An exposed phenylalanine is the feature to notice on this target: a greasy, aromatic side chain standing among leucines, with a glycine and a serine close by. Next to it lies a more polar edge, with a tyrosine, a serine, a lysine and an arginine. A binder for this site has to bury the first area and satisfy the second. The target is the pyridoxamine 5'-phosphate oxidase-related FMN-binding protein from Aminomonas paucivorans, possibly one domain of it. The binder is an 86-residue minibinder made of helices. Nobody measured binding here: the structures and the outcomes alike came from a structure prediction model.

Target: MRPPPLEGIPRVRQLLQTQRFAVLATEDPEGPYASLVGFAPREGLGVLVFATPRGTRKFGNLIRTGRGALLVDDRPASPEDLGDGAALTVLGEAREAPDREGARRVLLARHPLLEGFTASPGCALVELAVRRLLLVTRFQHVTVFAPEDLA

Starting binder: GSISKEEFREGMDELEVEDEDIYENLLNLFEVALKAKRKSGSGSGDPNEVSFEQYASILRIFFDPDDEPFRIAQKAFEYVLEKQRQ

Co-folded model of the target and the binder:
Amino acid sequence: MRPPPLEGIPRVRQLLQTQRFAVLATEDPEGPYASLVGFAPREGLGVLVFATPRGTRKFGNLIRTGRGALLVDDRPASPEDLGDGAALTVLGEAREAPDREGARRVLLARHPLLEGFTASPGCALVELAVRRLLLVTRFQHVTVFAPEDLA
Amino acid sequence: GSISKEEFREGMDELEVEDEDIYENLLNLFEVALKAKRKSGSGSGDPNEVSFEQYASILRIFFDPDDEPFRIAQKAFEYVLEKQRQ
């Protein structure tokens, strides 16, 4: 009998479906590099989309390595955040979106204010194909999911 | 001080920003900052203007503060504000 993985799956879906920003971690030649992105998930939650100017450090790192991670959380900045908050680490493979306009529509559904910015050729649309998800909740439980668990 | 998108464009023109992607990205992100200010309803003053703090809150999502595009944005903003004090 396997434990029911289902306790965490609704929270993973909630985080991906409601949070708008995440910390993006990339592999830079000088070591780990962290930056901020606005993201949106494709239907099925196995791919996350975000936009970046092409000339950025994060974009160069993502294209060079094909790897990235997002940290998504819902903690308020308050002393109570350790009791009720969750953090989700998303490990994935990054590429420039092969269907730019489709990825743009996904992103704009959550970030409509980016319409003009994402129309510019100097803006890249990036897809992060989810490889693994690690959810940490109160009591410091860590649960690992595959993208198939979200389907 | 706050400035308009057209004033910001003039500042970038004065700095002779030649990289078309930087130029257009900075203008488009200025418009994002204007729209975010209007949507929040918490901004006072002219709805067609933003302060550098308001603009930088958008810029830092996309550019590191020590990267060239961010410095260009800061210098263009400072140029416009200094010109207004003449």

The phenylalanine is the target's F117. In the starting model, the binder's helix 2 covered it with N25, N28 and L29, while V32 and K35 further along reached the target's L113 and L114. N25 also used its side chain to hydrogen-bond the backbone of the target's G122, and D21 sat against that glycine. From helix 3, the binder's F62 filled a pocket between the target's P53, L114 and F117, and I61 lay on L36. In the loop that follows, F63 rested on the target's P53 and T56, and D64 hydrogen-bonded to Y33. Each step below changed one binder residue in the current lead, which at first was this starting design.

Step 1 was F to W at position 62, near the end of helix 3. The old phenylalanine sat against the target's P53, L114 and F117. The result was a large predicted loss, so the starting design stayed the current lead. The model could not place the mutant with any confidence, which leaves no new contacts to interpret. Tryptophan is bulkier than phenylalanine, and it may have been too large for this pocket.

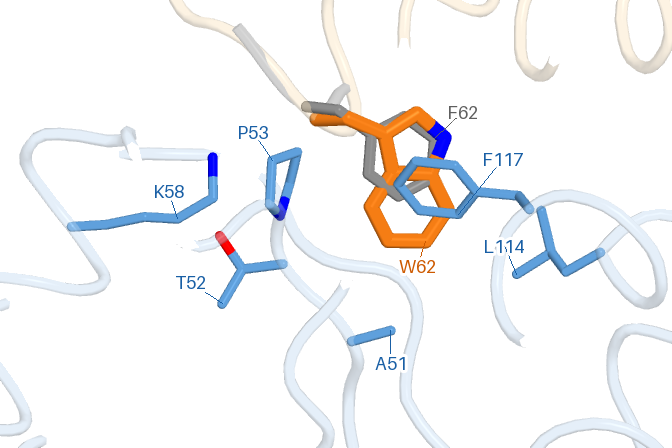
F to W at position 62, with the old side chain in gray, the new one in orange and target residues including P53, L114 and F117 in blue. Dashes in these pictures mark polar contacts in a single prediction; only those that persist from model to model count as bonds in the text.

Step 2 was E to Q at position 24, on helix 2. The glutamate only grazed the target's S120. The mutation was predicted to be neutral, and the current lead did not change. Glutamine made the same marginal contact, while the backbone of the binder's F62 picked up a hydrogen bond to the target's K58. Losing the negative charge probably mattered little because the residue had so little to do with the target.

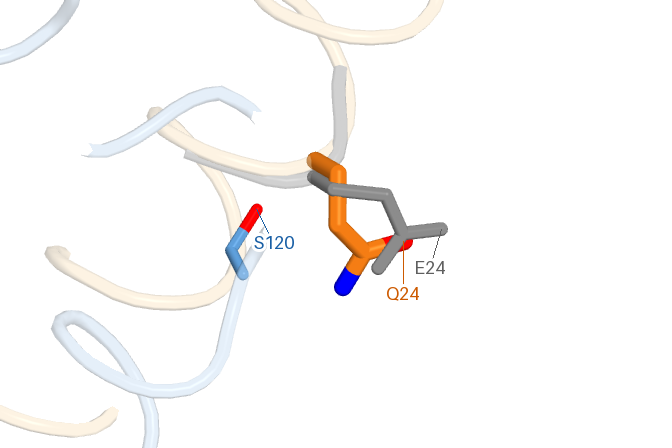
E to Q at position 24, shown with the target's S120.

Step 3 was K to V at position 39, at the far end of helix 2, where the lysine just reached the target's L113. No real change was predicted, and the current lead stayed in place. Valine is shorter and made no lasting contact with the target. The likely reading is that the lysine's light touch on L113 had contributed little.

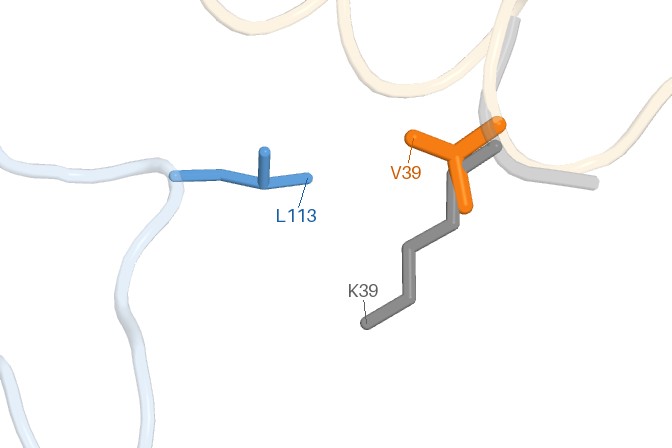
K to V at position 39, shown with the target's L113.

Step 4 was E to D at position 82, on helix 4. The glutamate had no stable contact with the target. The prediction came out level, and the current lead was kept. Aspartate did not reach the target either. It has the same charge and is only slightly smaller, so a flat result away from the interface is unsurprising.

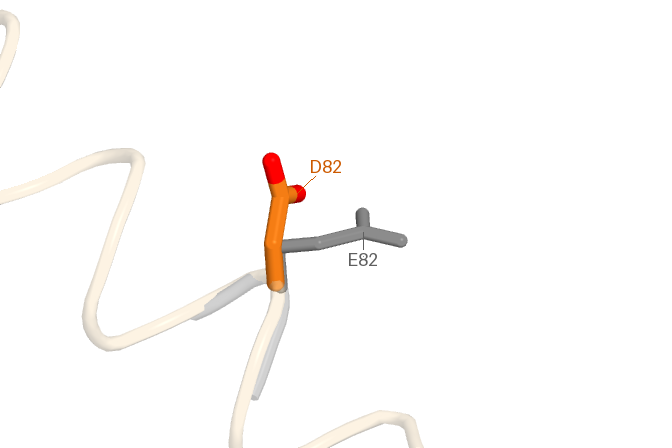
E to D at position 82, where no target residue is close enough to be drawn.

Step 5 was E to P at position 68, the first residue of helix 4. This glutamate also lacked a stable contact with the target. The mutation made no predicted difference, and the starting design remained the current lead. Proline touched nothing on the target, so there was no direct interaction to win or lose.

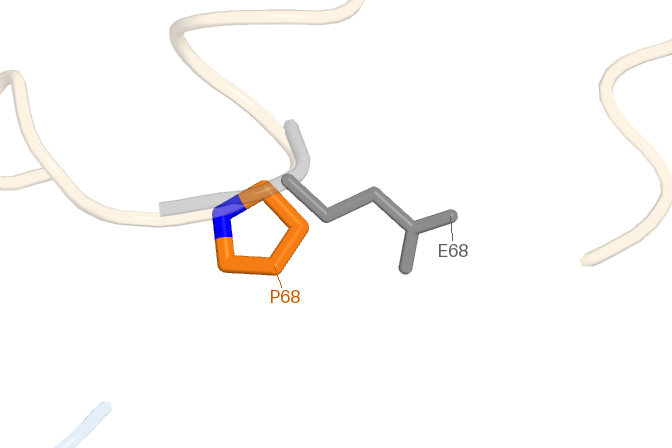
E to P at position 68, where no target residue is close enough to be drawn.

Step 6 was L to T at position 29, in the middle of helix 2. The leucine lay against the target's F117. This was a predicted loss, and the current lead was unchanged. Threonine had no stable contact with the target. Nearby, the binder's N28 lost its contact with G116 and V32 its contact with L114, although R60 and D64 gained contacts with L36 and S35. A smaller, more polar side chain probably covers a phenylalanine less well than leucine does.

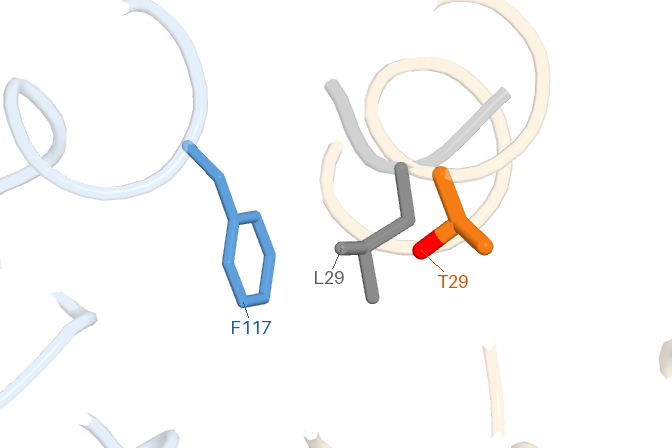
L to T at position 29, shown with the target's F117.

Step 7 was F to Y at position 63, in the loop after helix 3. The phenylalanine rested on the target's P53 and T56. The mutation brought a predicted gain, and the design carrying Y63 became the current lead. Tyrosine kept the same two neighbours, so the contacts alone do not explain the improvement. One possibility is that its added hydroxyl suits a spot that includes a polar threonine, while the aromatic ring still covers the proline.

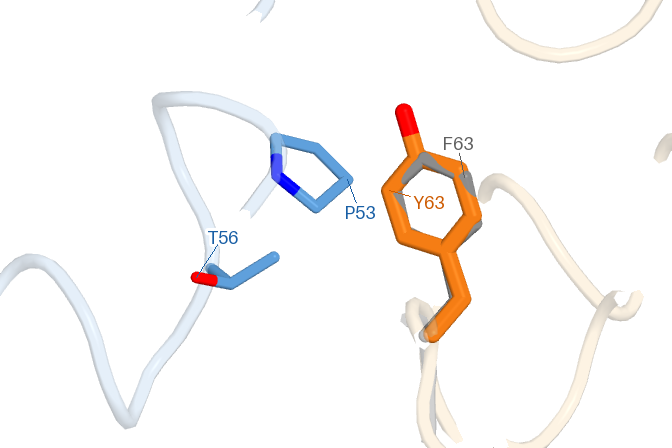
F to Y at position 63, shown with the target's P53 and T56.

Step 8 returned to position 62, this time with F to E. In the current lead, F62 still touched the target's P53, L114 and F117. A large predicted loss followed, and the Y63 design stayed in front. Glutamate formed a salt bridge with the target's K58 and kept P53 and F117, but it lost L114. The new charge pairing apparently did not make up for placing a charged group in a mostly greasy pocket.

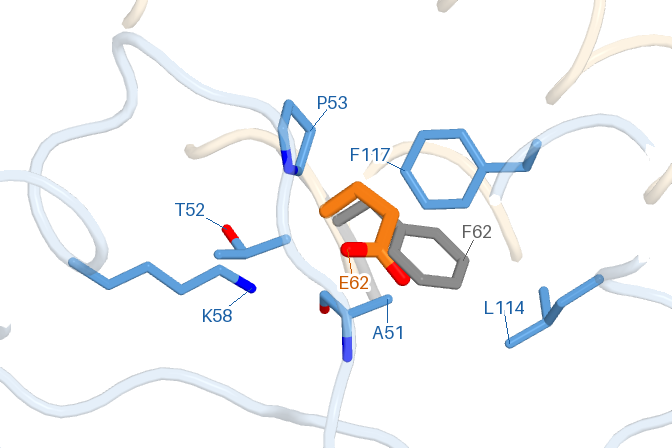
F to E at position 62, shown with target residues including P53, K58, L114 and F117.

Step 9 was V to I at position 32, on helix 2, where the valine lay against the target's L113 and L114. Although the swap looks mild, the predicted loss was large, and the current lead stood. Isoleucine touched the same two leucines, but contacts around it shifted: the binder's N25 lost its hydrogen bond to the backbone of G122, N28 let go of G116, and I61 let go of L36. The slightly larger side chain may not have fitted without disturbing its neighbours.

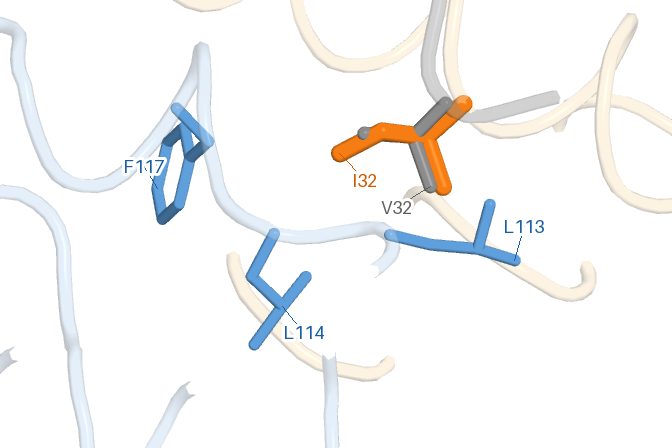
V to I at position 32, shown with the target's L113, L114 and F117.

Step 10 was P to G at position 69, near the start of helix 4. The proline had no stable contact with the target. Here there was a predicted gain, and the design with both Y63 and G69 became the current lead. Glycine did not touch the target either. The binder's D64 now rested on Y33 and hydrogen-bonded to S35, and the backbone hydrogen bond to K58 came from F62 instead of I61. Whether those shifts caused the gain is not something the contacts can settle.

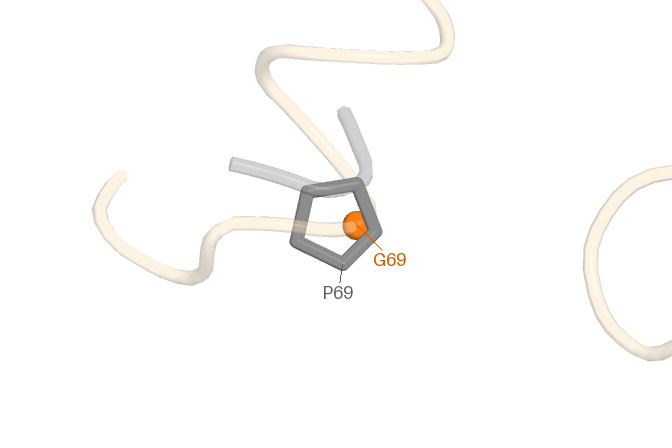
P to G at position 69, where no target residue is close enough to be drawn.

Step 11 was K to R at position 39. In the current lead, the lysine lay against the target's L113. The mutation was predicted to be neutral, and the lead did not change. Arginine kept the contact with L113 and the positive charge. Since valine had also been neutral here, in an earlier lead, this position seems undemanding.

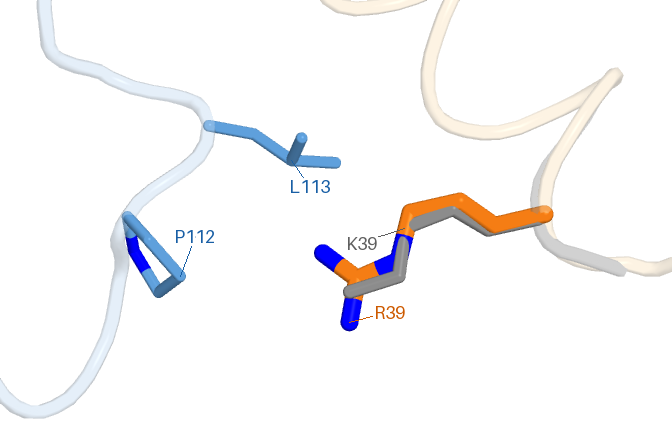
K to R at position 39, shown with the target's P112 and L113.

Step 12 was D to Q at position 64, in the loop. The aspartate was well connected: it hydrogen-bonded to the target's Y33 and S35, touched Y33, and formed a salt bridge with K58. Even so, the prediction barely moved, and the current lead was retained. Glutamine lost the salt bridge but rested on Y33 and S35, and its side chain hydrogen-bonded to the backbone of A34. One polar arrangement seems to have replaced another.

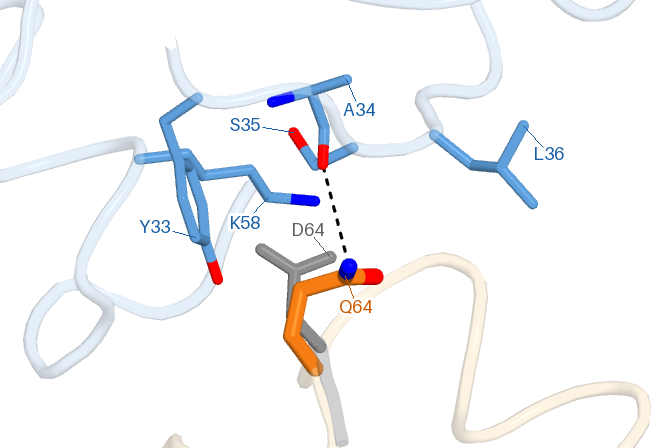
D to Q at position 64, shown with target residues including Y33, A34, S35 and K58.

Step 13 was F to Q at position 62. The phenylalanine touched the target's P53, L114 and F117, and its backbone hydrogen-bonded to K58. The outcome was about even, so the current lead kept its phenylalanine. Glutamine gave up L114 but held P53, F117 and the backbone hydrogen bond. It is polar yet uncharged, which may be why it was tolerated better than glutamate, though the two were tried in different leads.

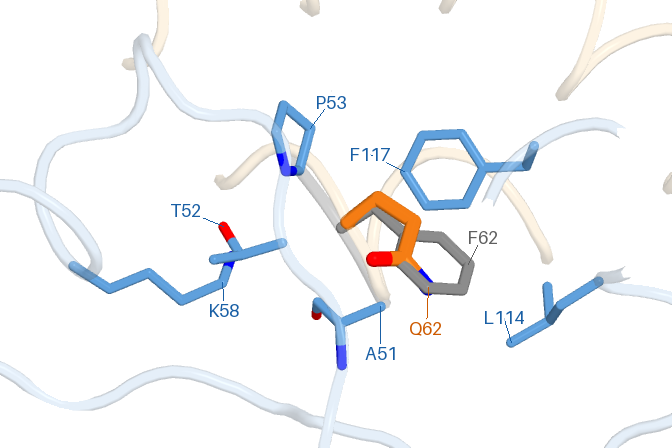
F to Q at position 62, shown with target residues including P53, K58, L114 and F117.

Step 14 was D to Q at position 21, near the start of helix 2, where the aspartate sat against the target's G122. No meaningful change was predicted, and the current lead held. Glutamine stayed against G122, and the binder's N25 moved onto the same glycine. A negative charge does not appear to be needed here.

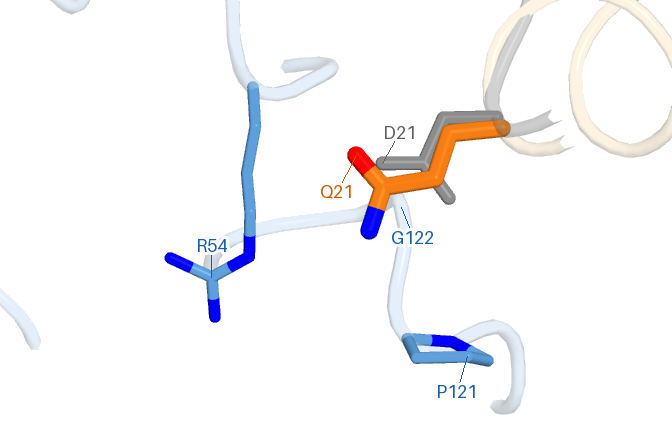
D to Q at position 21, shown with the target's R54, P121 and G122.

Step 15 was D to P at position 67, in the loop just before helix 4. The aspartate touched the target's T56, and its side chain hydrogen-bonded to the backbone of R57. The predicted loss was large, and the current lead stayed. Proline only brushed T56. Its side chain cannot form a hydrogen bond, which probably accounts for part of the damage. The binder's D64 and D66 also lost hydrogen bonds, to S35 and Y33, while N25 gained one to S120.

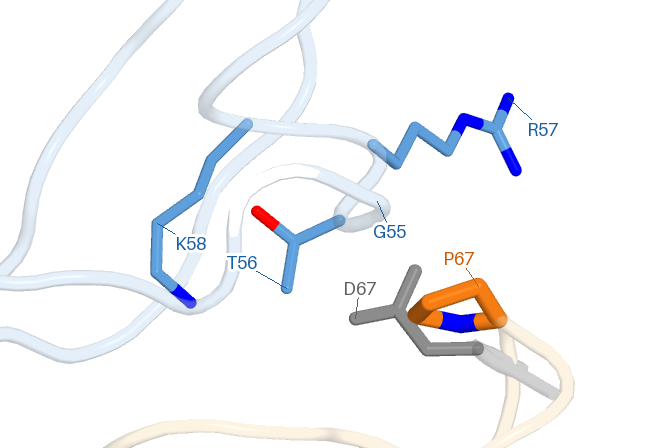
D to P at position 67, shown with target residues including T56 and R57.

Step 16 was F to W at position 62, now in the lead carrying Y63 and G69. The phenylalanine had the same contacts as in step 13. The result was a predicted loss, and the current lead was not replaced. This time the model placed the tryptophan clearly: it kept every contact of the old residue and added A51, and N25 gained a hydrogen bond to S120. More contacts did not mean a better prediction, and the larger ring may still be a strained fit.

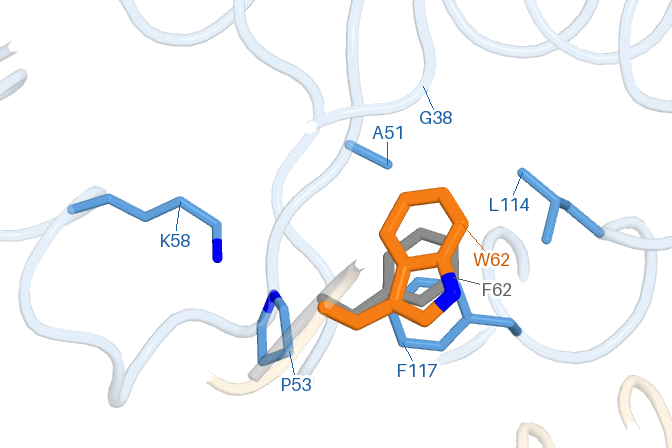
F to W at position 62, shown with target residues including A51, P53, L114 and F117.

The best design overall was therefore the lead from step 10, with F to Y at position 63 and P to G at position 69. It was predicted to be far better than the starting design, and its interface was modelled with confidence.

Best design: GSISKEEFREGMDELEVEDEDIYENLLNLFEVALKAKRKSGSGSGDPNEVSFEQYASILRIFYDPDDEGFRIAQKAFEYVLEKQRQ

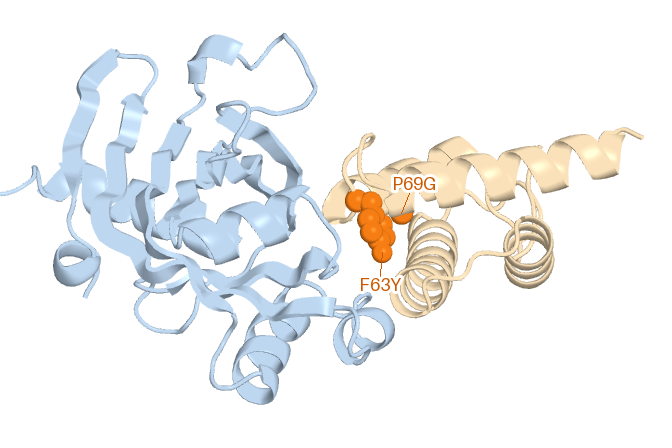
The whole final complex, with the target in pale blue, the binder in pale orange and the side chains that differ from the start as orange spheres.

For this target, the predictions favor a greasy helix face over F117, L113 and L114. Position 29 needs a side chain like leucine, since threonine lost the contact with F117. Position 32 favors valine, and even isoleucine cost a great deal. At position 62, phenylalanine was never beaten. Glutamine matched it in the later lead, so an aromatic ring is not strictly required, but tryptophan and glutamate are best avoided.

Beside that patch, position 63 favors tyrosine against P53 and T56. Position 67 favors aspartate, which can hydrogen-bond to the backbone of R57, and proline should be kept out. Position 64 needs something polar near Y33 and S35, and either aspartate or glutamine will do. Glycine at position 69 helped without touching the target, for reasons the contacts leave open.

Positions 21, 24, 39, 68 and 82 tolerated the mutations tried, so they are reasonable places to adjust other properties. N25, N28, K35, I61 and D66 also meet the target in the final model, but they were never mutated, so their importance remains untested.